Fitting a helical minibinder to the ATP synthase epsilon chain

The chemical problem at this site on the ATP synthase epsilon chain is one of matching helices to a mixed surface built largely from β-strands. Hydrophobic side chains lie beside small hydroxyl groups, exposed backbone and charges of both signs, and any polar group that a binder covers has to give up some of its water.

Target sequence: MYLEIVSPEATLFSSDVDSVVVPGANGEFQMLNNHAPIVSLLTAGTVKIHTHSQTHLVFDELHATVVPQADDDKILTVKINSGTVEMKDNKVIVLAD

Starting binder, 67 residues: MSEDEVRALIEALERHFERYAKGSKEILERFVEVLERYIERVSDSVPERFVERFKRLLEAAEEELRS

Here is the predicted structure of the unmutated complex.
């Protein structure tokens, strides 16, 4: 599936991913391929991006806000203060603040 | 989505717009894309007053792109 994470200042992440976990208002939830269409509010927390099958990612070209997880560098993290997420047709767009 | 959830979503998008409008044209175009997708999703399933609120926000964002 394709993930975009956008902030008012820049696009923070834009690539194919295996899944994404977002900090929803009622707790973290995971979005996968063929997930039903969803629109949700996000709270302060961490967006976790699972990339284990995405061999084309080059960490040196990632925005500074995108940080590999210490115990598994195929999980990328982005801290957000708030946001919204929309998923349709295996494309996920996060509007972050 | 419940009415309360839709209200919270549109209020969040209105707050996002204030900051996204000060960003680059590319960033504002992404915001417009998201609004168009939200309107498409909700137009048949929520009270018309919310659909109109989403549409007014979209119009404001499109006007900002043109300025």
């Amino acid at each position: 599936m394709y993930l975009e994470i956008v902030s008012p200042e820049a696009t923070l992440f834009s690539s194919d991913v295996d899944s994404v976990v977002v900090p929803g208002a009622n707790g973290e939830f995971q979005m996968l391929n063929n997930h039903a269409p969803i629109v949700s509010l996000l709270t302060a927390g961490t967006v976790k991006i699972h990339t284990h099958s995405q061999t084309h990612l080059v960490f040196d070209e990632l925005h500074a806000t995108v940080v590999p997880q210490a115990d598994d560098d195929k999980i990328l993290t982005v801290k957000i203060n708030s946001g919204t997420v929309e998923m349709k047709d295996n494309k996920v767009i996060v509007l972050a603040d | 989505m419940s009415e309360d959830e839709v209200r919270a979503l549109i209020e969040a998008l209105e707050r996002h717009f204030e900051r996204y409008a000060k960003g680059s044209k590319e960033i504002l175009e992404r915001f417009v894309e998201v609004l168009e997708r939200y309107i498409e999703r909700v137009s048949d399933s929520v009270p018309e007053r919310f659909v109109e609120r989403f549409k007014r926000l979209l119009e404001a964002a499109e006007e900002e792109l043109r300025s």

All structures and effects on binding described here are computed estimates, and none has been tested experimentally.

At the start, helix 1 of the binder runs past target Val39, Thr84, Gly83 and Asp97 to the loop at Pro8 and Glu9. Helix 2 crosses target Val6, Leu95 and Ile93 and meets the charges of Glu4, Glu86, Lys88 and Lys91. Each round mutates the template, meaning the best binder so far.

1. Leu13→His + Val34→Thr appears strongly detrimental to predicted binding. In the template, Leu13 on helix 1 only grazes target Thr84 and Leu95, while Val34 on helix 2 rests against target Ile93 and Leu95. The mutant cannot be placed reliably on the target, so there are no new contacts to interpret. Added polarity near a hydrophobic patch may be costly, but neither mutation can be singled out. Both are dropped.

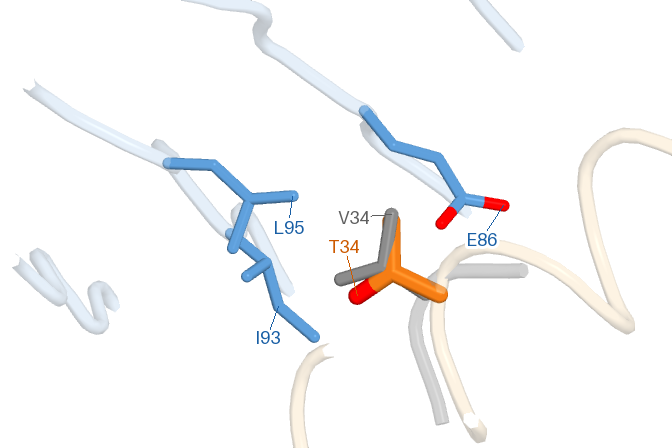
Val34→Thr near target Glu86, Ile93 and Leu95, with the old side chain in gray, the new one in orange and target residues in blue. Throughout, dashed lines are the polar contacts of just the one model drawn; only those that persist from model to model count as bonds in the text.

2. With Ala12→Met + Ser24→Pro, the modelled complex is likely tighter than with the template. Ala12 on helix 1 hardly reaches target Leu41 and Thr84, whereas methionine lies against Leu41, Ser82 and Gly83. In the binder's loop, Ser24 has no consistent partner, and proline meets target Glu9. Methionine plausibly fills empty space and proline may stiffen the turn, though their contributions cannot be separated. Both enter the template.

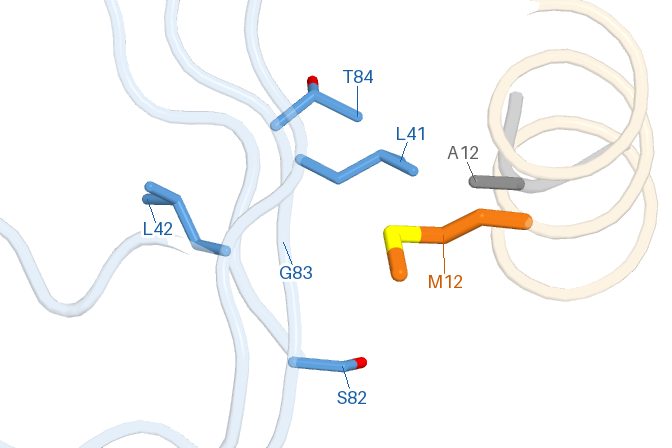
Ala12→Met beside target Leu41, Leu42, Ser82, Gly83 and Thr84.

3. The Tyr20→Lys variant is predicted to associate less readily than the template. Tyr20 on helix 1 covers target Ser7 and Pro8 and hydrogen-bonds to the backbone of Val6 and Ala96. Lysine still touches Pro8 and finds backbone hydrogen bonds at Ser7 and Pro8, but a flexible, charged chain is probably a poor substitute for a broad ring. Tyrosine stays.

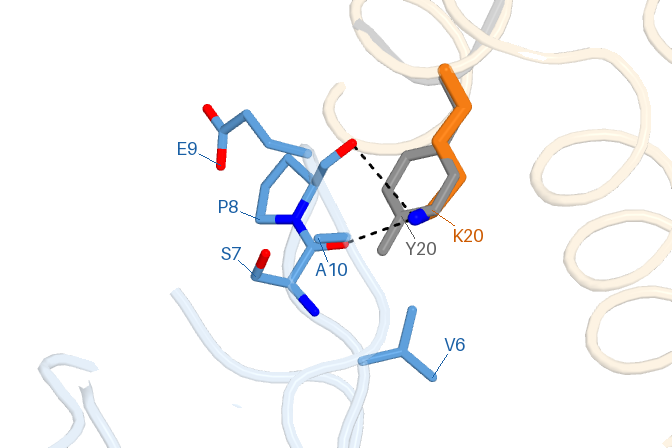
Tyr20→Lys with target Val6 through Ala10, the old binder superimposed on the new pose.

4. For Leu13→Phe, no effect on affinity is expected. The ring reaches target Val39, where leucine only brushes Thr84 and Leu95. Nearby, binder His16 trades its hydrogen bond to target Ser82 for others, and binder Leu9 loses target Thr84. The gains and losses may simply cancel, and Leu13 is retained.

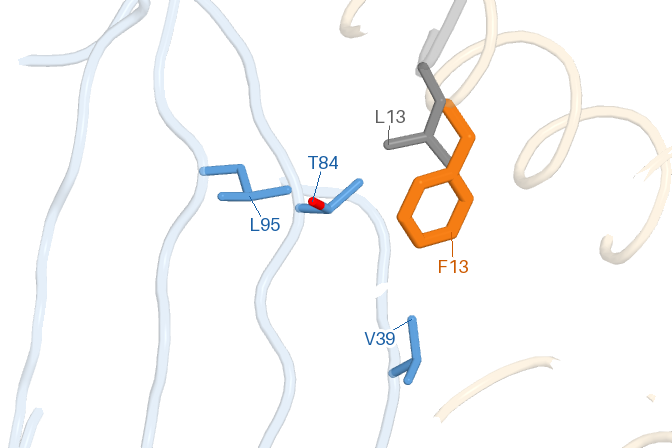
Leu13→Phe with target Val39, Thr84 and Leu95.

5. Tyr20→Leu + Val34→Met appears highly detrimental to modelled binding. Leucine holds on to target Pro8 but loses Ser7 and the backbone hydrogen bonds. Met34 touches the same target residues as valine, Ile93 and Leu95. The contacts make position 20 the likelier cause, although extra bulk at 34 could contribute. The template is unchanged.

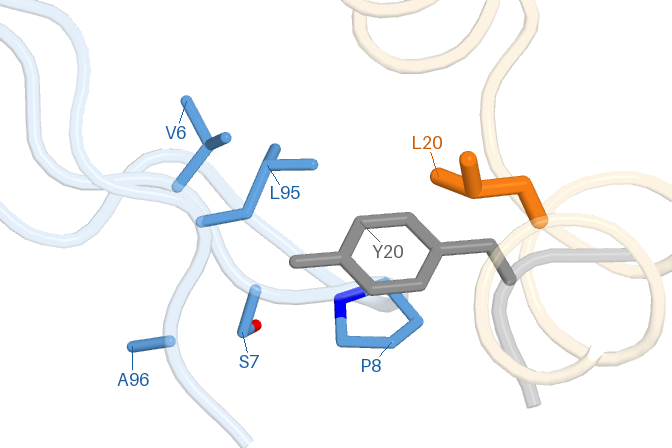
Tyr20→Leu among target Val6, Ser7, Pro8, Leu95 and Ala96.

6. The complex bearing Arg30→Lys + Arg41→Ile is predicted to be about as tight as the template's. Both positions are on helix 2. Lys30 preserves the salt bridge to target Glu4 and touches Val6, but sits near the like charge of Lys91. Ile41 keeps the contact with target Val39 and adds Pro37 and Lys88. Each replacement seems to do much the same job as the arginine before it, and neither is adopted.

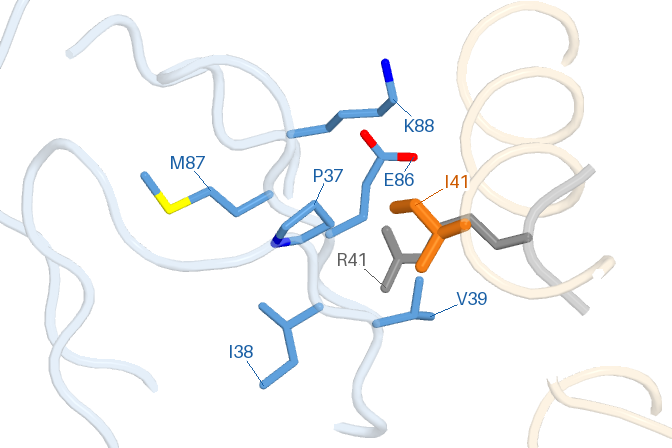
Arg41→Ile near target Pro37, Ile38, Val39 and Lys88.

7. The Phe31→Tyr + Val34→Leu variant is expected to bind less readily than the template. Phe31 on helix 2 sits against target Leu95, which the tyrosine here only skims. Leu34 keeps target Leu95 but exchanges Ile93 for Glu86. Either the added hydroxyl or the larger residue at 34 could disturb how the helix lies on this patch. The pair is discarded.

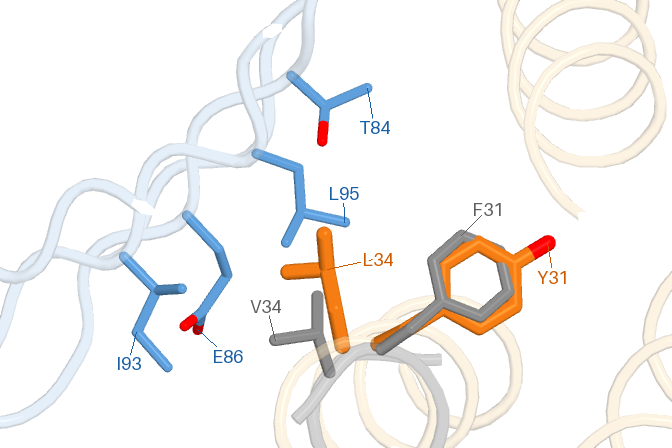
Phe31→Tyr + Val34→Leu with target Thr84, Glu86, Ile93 and Leu95.

8. The computed effect of Phe31→Gln on affinity is detrimental. Glutamine scarcely touches target Leu95, and a new salt bridge from binder Glu33 to target Lys91 does not make up the difference. Because this is a single mutation, it suggests that covering Leu95 with a ring is worth more than offering it a polar amide. Phe31 remains.

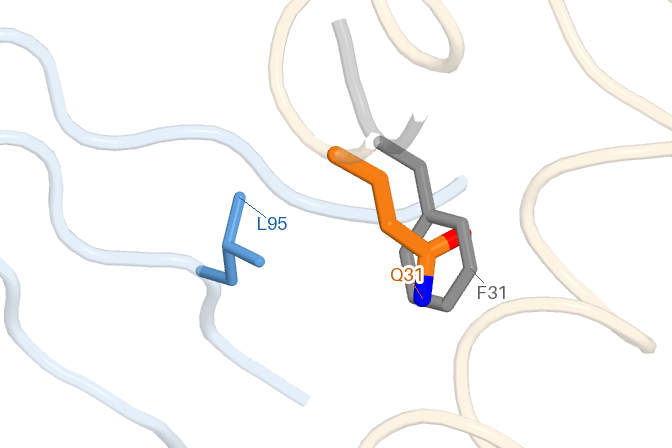
Phe31→Gln next to target Leu95.

9. Pro24→Ile + Phe31→Leu appears harmful to predicted binding. Ile24 makes only glancing contact with target Pro8 and Glu9, and Leu31 largely loses target Leu95. Binder Tyr20 also gives up its hydrogen bond to the backbone of target Val6. Hydrophobicity alone may be insufficient at 31, but the loss of the loop proline could equally be responsible. Neither mutation is kept.

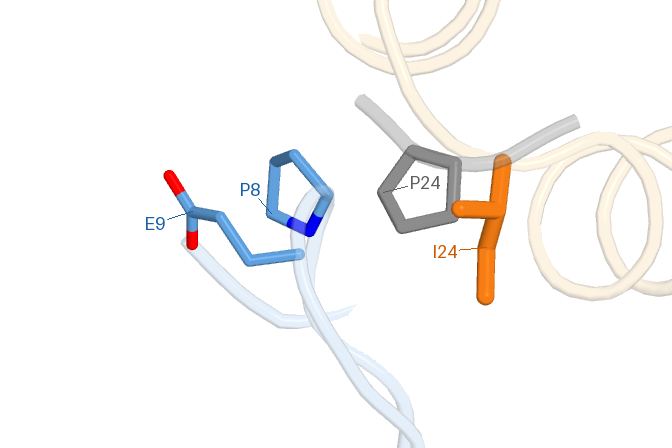
Pro24→Ile beside target Pro8 and Glu9.

10. With Arg19→Lys + Tyr20→Phe, the modelled complex is likely no tighter or looser than the template's. Arg19 on helix 1 pairs with target Glu9 and Asp97, while lysine retains only the Asp97 salt bridge. Phe20 loses tyrosine's hydrogen bonds but lies against target Val6, Ser7, Pro8 and Leu95, hinting that the ring matters more than its hydroxyl. The template stands.

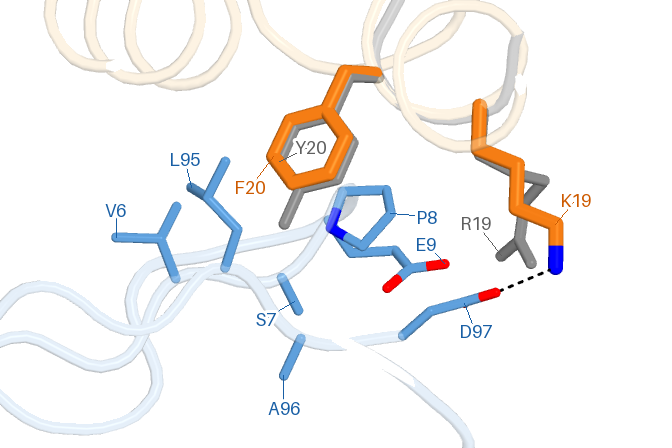
Arg19→Lys + Tyr20→Phe with target Val6 through Glu9 and Leu95 through Asp97.

11. The His16→Leu variant is predicted to associate far more readily than the template. His16 on helix 1 hydrogen-bonds to target Ser82 and contacts Gly83 and Asp97, whereas leucine keeps only Asp97. Binder Arg19 gains packing against that same aspartate, but the contacts do not explain so large a gain. One possibility is that leucine is cheaper to remove from water than a polar imidazole. Leu16 joins the template.

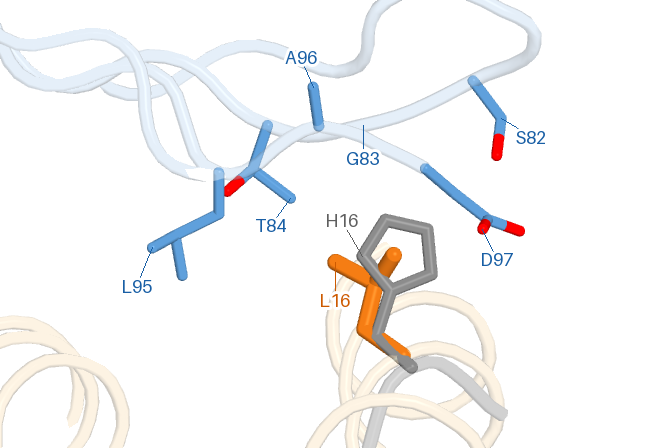
His16→Leu near target Ser82, Gly83, Thr84, Leu95 and Asp97.

12. The expected effect of Val34→Ser + Tyr38→Met on affinity is beneficial. Serine still contacts target Ile93 and Leu95. Met38, a turn further along helix 2, keeps target Val39 and Glu86 but gives up tyrosine's packing and hydrogen bond at Thr84, which binder Leu13 now leans on. Smaller side chains may let the helices settle differently, though neither mutation is isolated. Both are carried forward, and the result cautions against blaming round 1 on polarity at 34 alone.

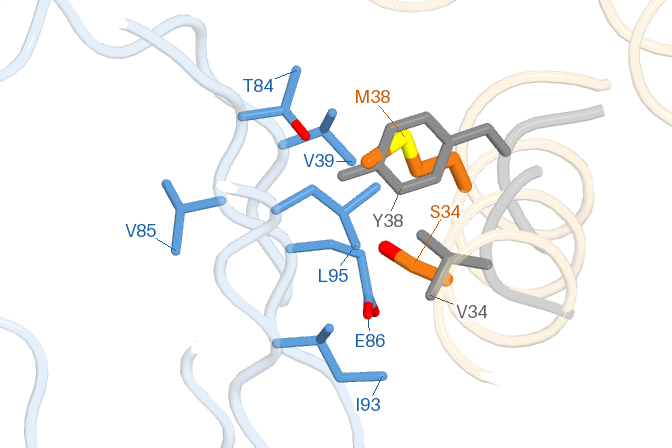
Val34→Ser + Tyr38→Met with target Val39, Thr84, Glu86, Ile93 and Leu95.

13. Tyr20→Phe on its own appears inconsequential for predicted binding. The hydrogen bonds to the backbone of target Val6 and Ala96 disappear, while the ring stays on Val6, Ser7 and Pro8 and adds Leu95. Those bonds may do little more than repay the cost of burying the hydroxyl. The template keeps tyrosine.

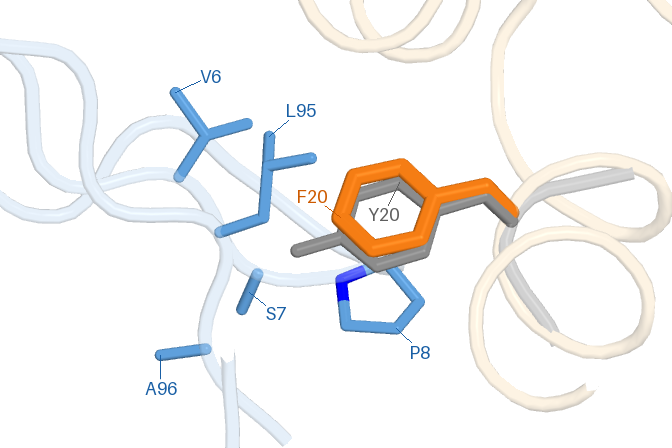
Tyr20→Phe among target Val6, Ser7, Pro8, Leu95 and Ala96.

14. The complex bearing Tyr20→Val is predicted to be looser than the template's. Valine touches only target Pro8, leaving Val6 and Ser7 and forming neither backbone hydrogen bond. Since phenylalanine manages without those bonds, the lost reach and surface of the ring are the likelier explanation. Valine is not adopted.

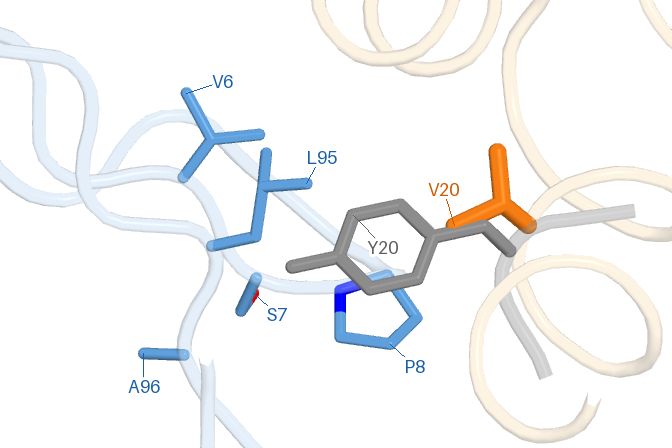
Tyr20→Val with target Val6, Ser7, Pro8, Leu95 and Ala96.

15. The Arg41→Glu variant is expected to associate about as readily as the template. Glutamate loses arginine's hydrogen bond to the backbone of target Pro37 but still lies along Pro37 and Val39. Tolerance of a full charge reversal suggests that charge matters little here. Arg41 stays.

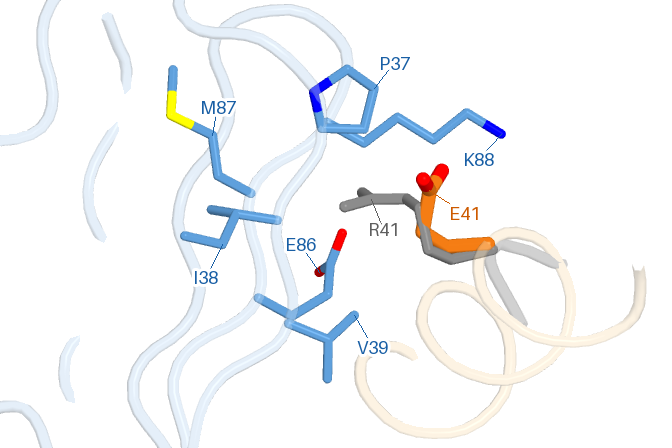
Arg41→Glu near target Pro37, Val39, Glu86 and Lys88.

16. For Phe31→Tyr, no change in affinity is predicted. Tyrosine rests on target Leu95 as phenylalanine does, so there seems to be room for a hydroxyl. This shifts suspicion in round 7 toward Val34→Leu, with the caveat that the template has changed since then. Phe31 is retained.

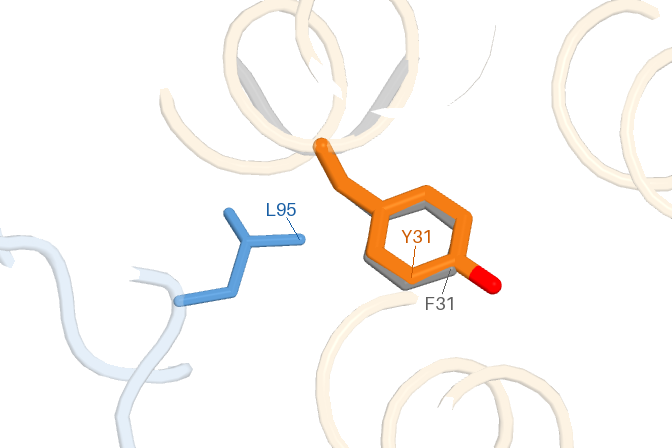
Phe31→Tyr next to target Leu95.

17. Leu16→Ala + Arg19→Asn appears detrimental to computed binding. In this template Leu16 covers target Gly83 and Asp97, while alanine makes no lasting contact. Asn19 still touches target Pro8 but cannot replace the salt bridge to Asp97. Helix 1 thus loses both packing and a charge pair in one area, and either could account for the decline. Both mutations are dropped.

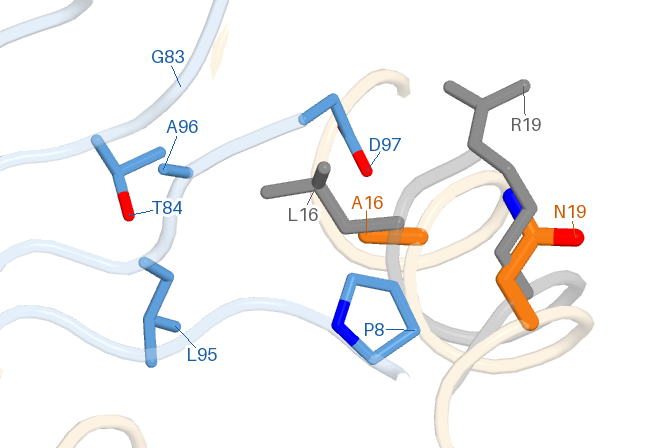
Leu16→Ala + Arg19→Asn with target Pro8, Gly83, Leu95 and Asp97.

18. With Tyr20→Gln + Glu40→Asn, the modelled complex is likely much looser than with the template. Gln20 is left with only target Pro8, as valine and leucine are at this position. On helix 2, Glu40 forms a salt bridge to target Lys88, whereas asparagine finds no regular partner. Losing the ring probably hurts again, but the share due to the salt bridge is unknown. The template is unchanged.

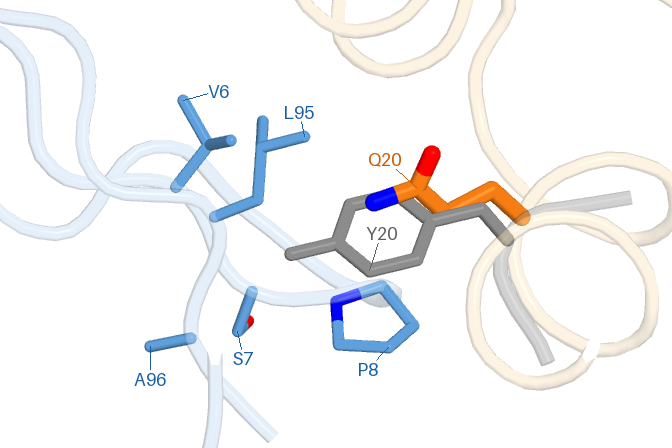
Tyr20→Gln among target Val6, Ser7, Pro8, Leu95 and Ala96.

19. The Tyr20→Phe + Arg41→Ala variant is predicted to bind about as readily as the template. Phe20 again trades the backbone hydrogen bonds for contact with target Leu95. Ala41 loses target Pro37 and only grazes Val39, which supports the view that this side chain contributes little. The pair is not carried forward.

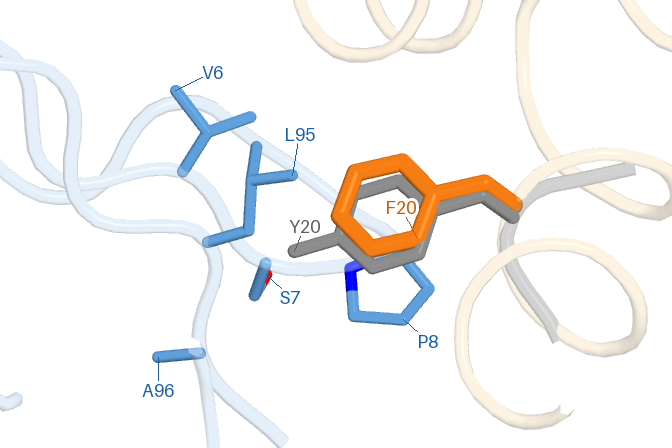
Tyr20→Phe beside target Val6, Ser7, Pro8, Leu95 and Ala96.

The best design overall is the template from round 12, carrying Ala12→Met + His16→Leu + Ser24→Pro + Val34→Ser + Tyr38→Met. It is predicted to bind far better than the starting design, and its interface is modelled with confidence.

Final binder: MSEDEVRALIEMLERLFERYAKGPKEILERFVESLERMIERVSDSVPERFVERFKRLLEAAEEELRS

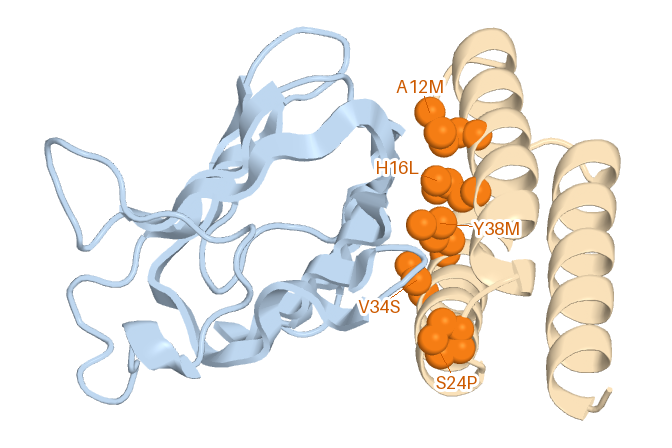
The whole final complex, with the target in pale blue, the binder in pale orange and side chains that differ from the start as orange spheres.

On binder helix 1, the predictions favor an aromatic ring at 20 against target Val6, Ser7 and Pro8, with tyrosine and phenylalanine about equal. They strongly favor leucine over histidine at 16, facing target Gly83 and Asp97. Met12, reaching target Leu41 and Ser82 through Thr84, is favored jointly with Pro24 in the loop.

On helix 2, they favor a ring at 31 over target Leu95, and the combination of a small serine at 34 with methionine at 38, spanning target Ile93, Leu95, Val39 and Glu86. Around this core, binder Arg19, Arg30, Glu33, Arg37 and Glu40 pair with target Asp97, Glu4, Lys91, Glu86 and Lys88, respectively, although no round isolates the value of any one salt bridge. Binder position 41 tolerates hydrophobic, acidic and small residues.

The changes to avoid are nonaromatic residues at 20 and glutamine at 31. With less certainty, because they occur only in pairs, the predictions also disfavor histidine at 13, leucine at 31, leucine or methionine at 34, and shortening 16 and 19 together. Overall, they favor well-fitted nonpolar contact at this site more consistently than additional hydrogen bonds.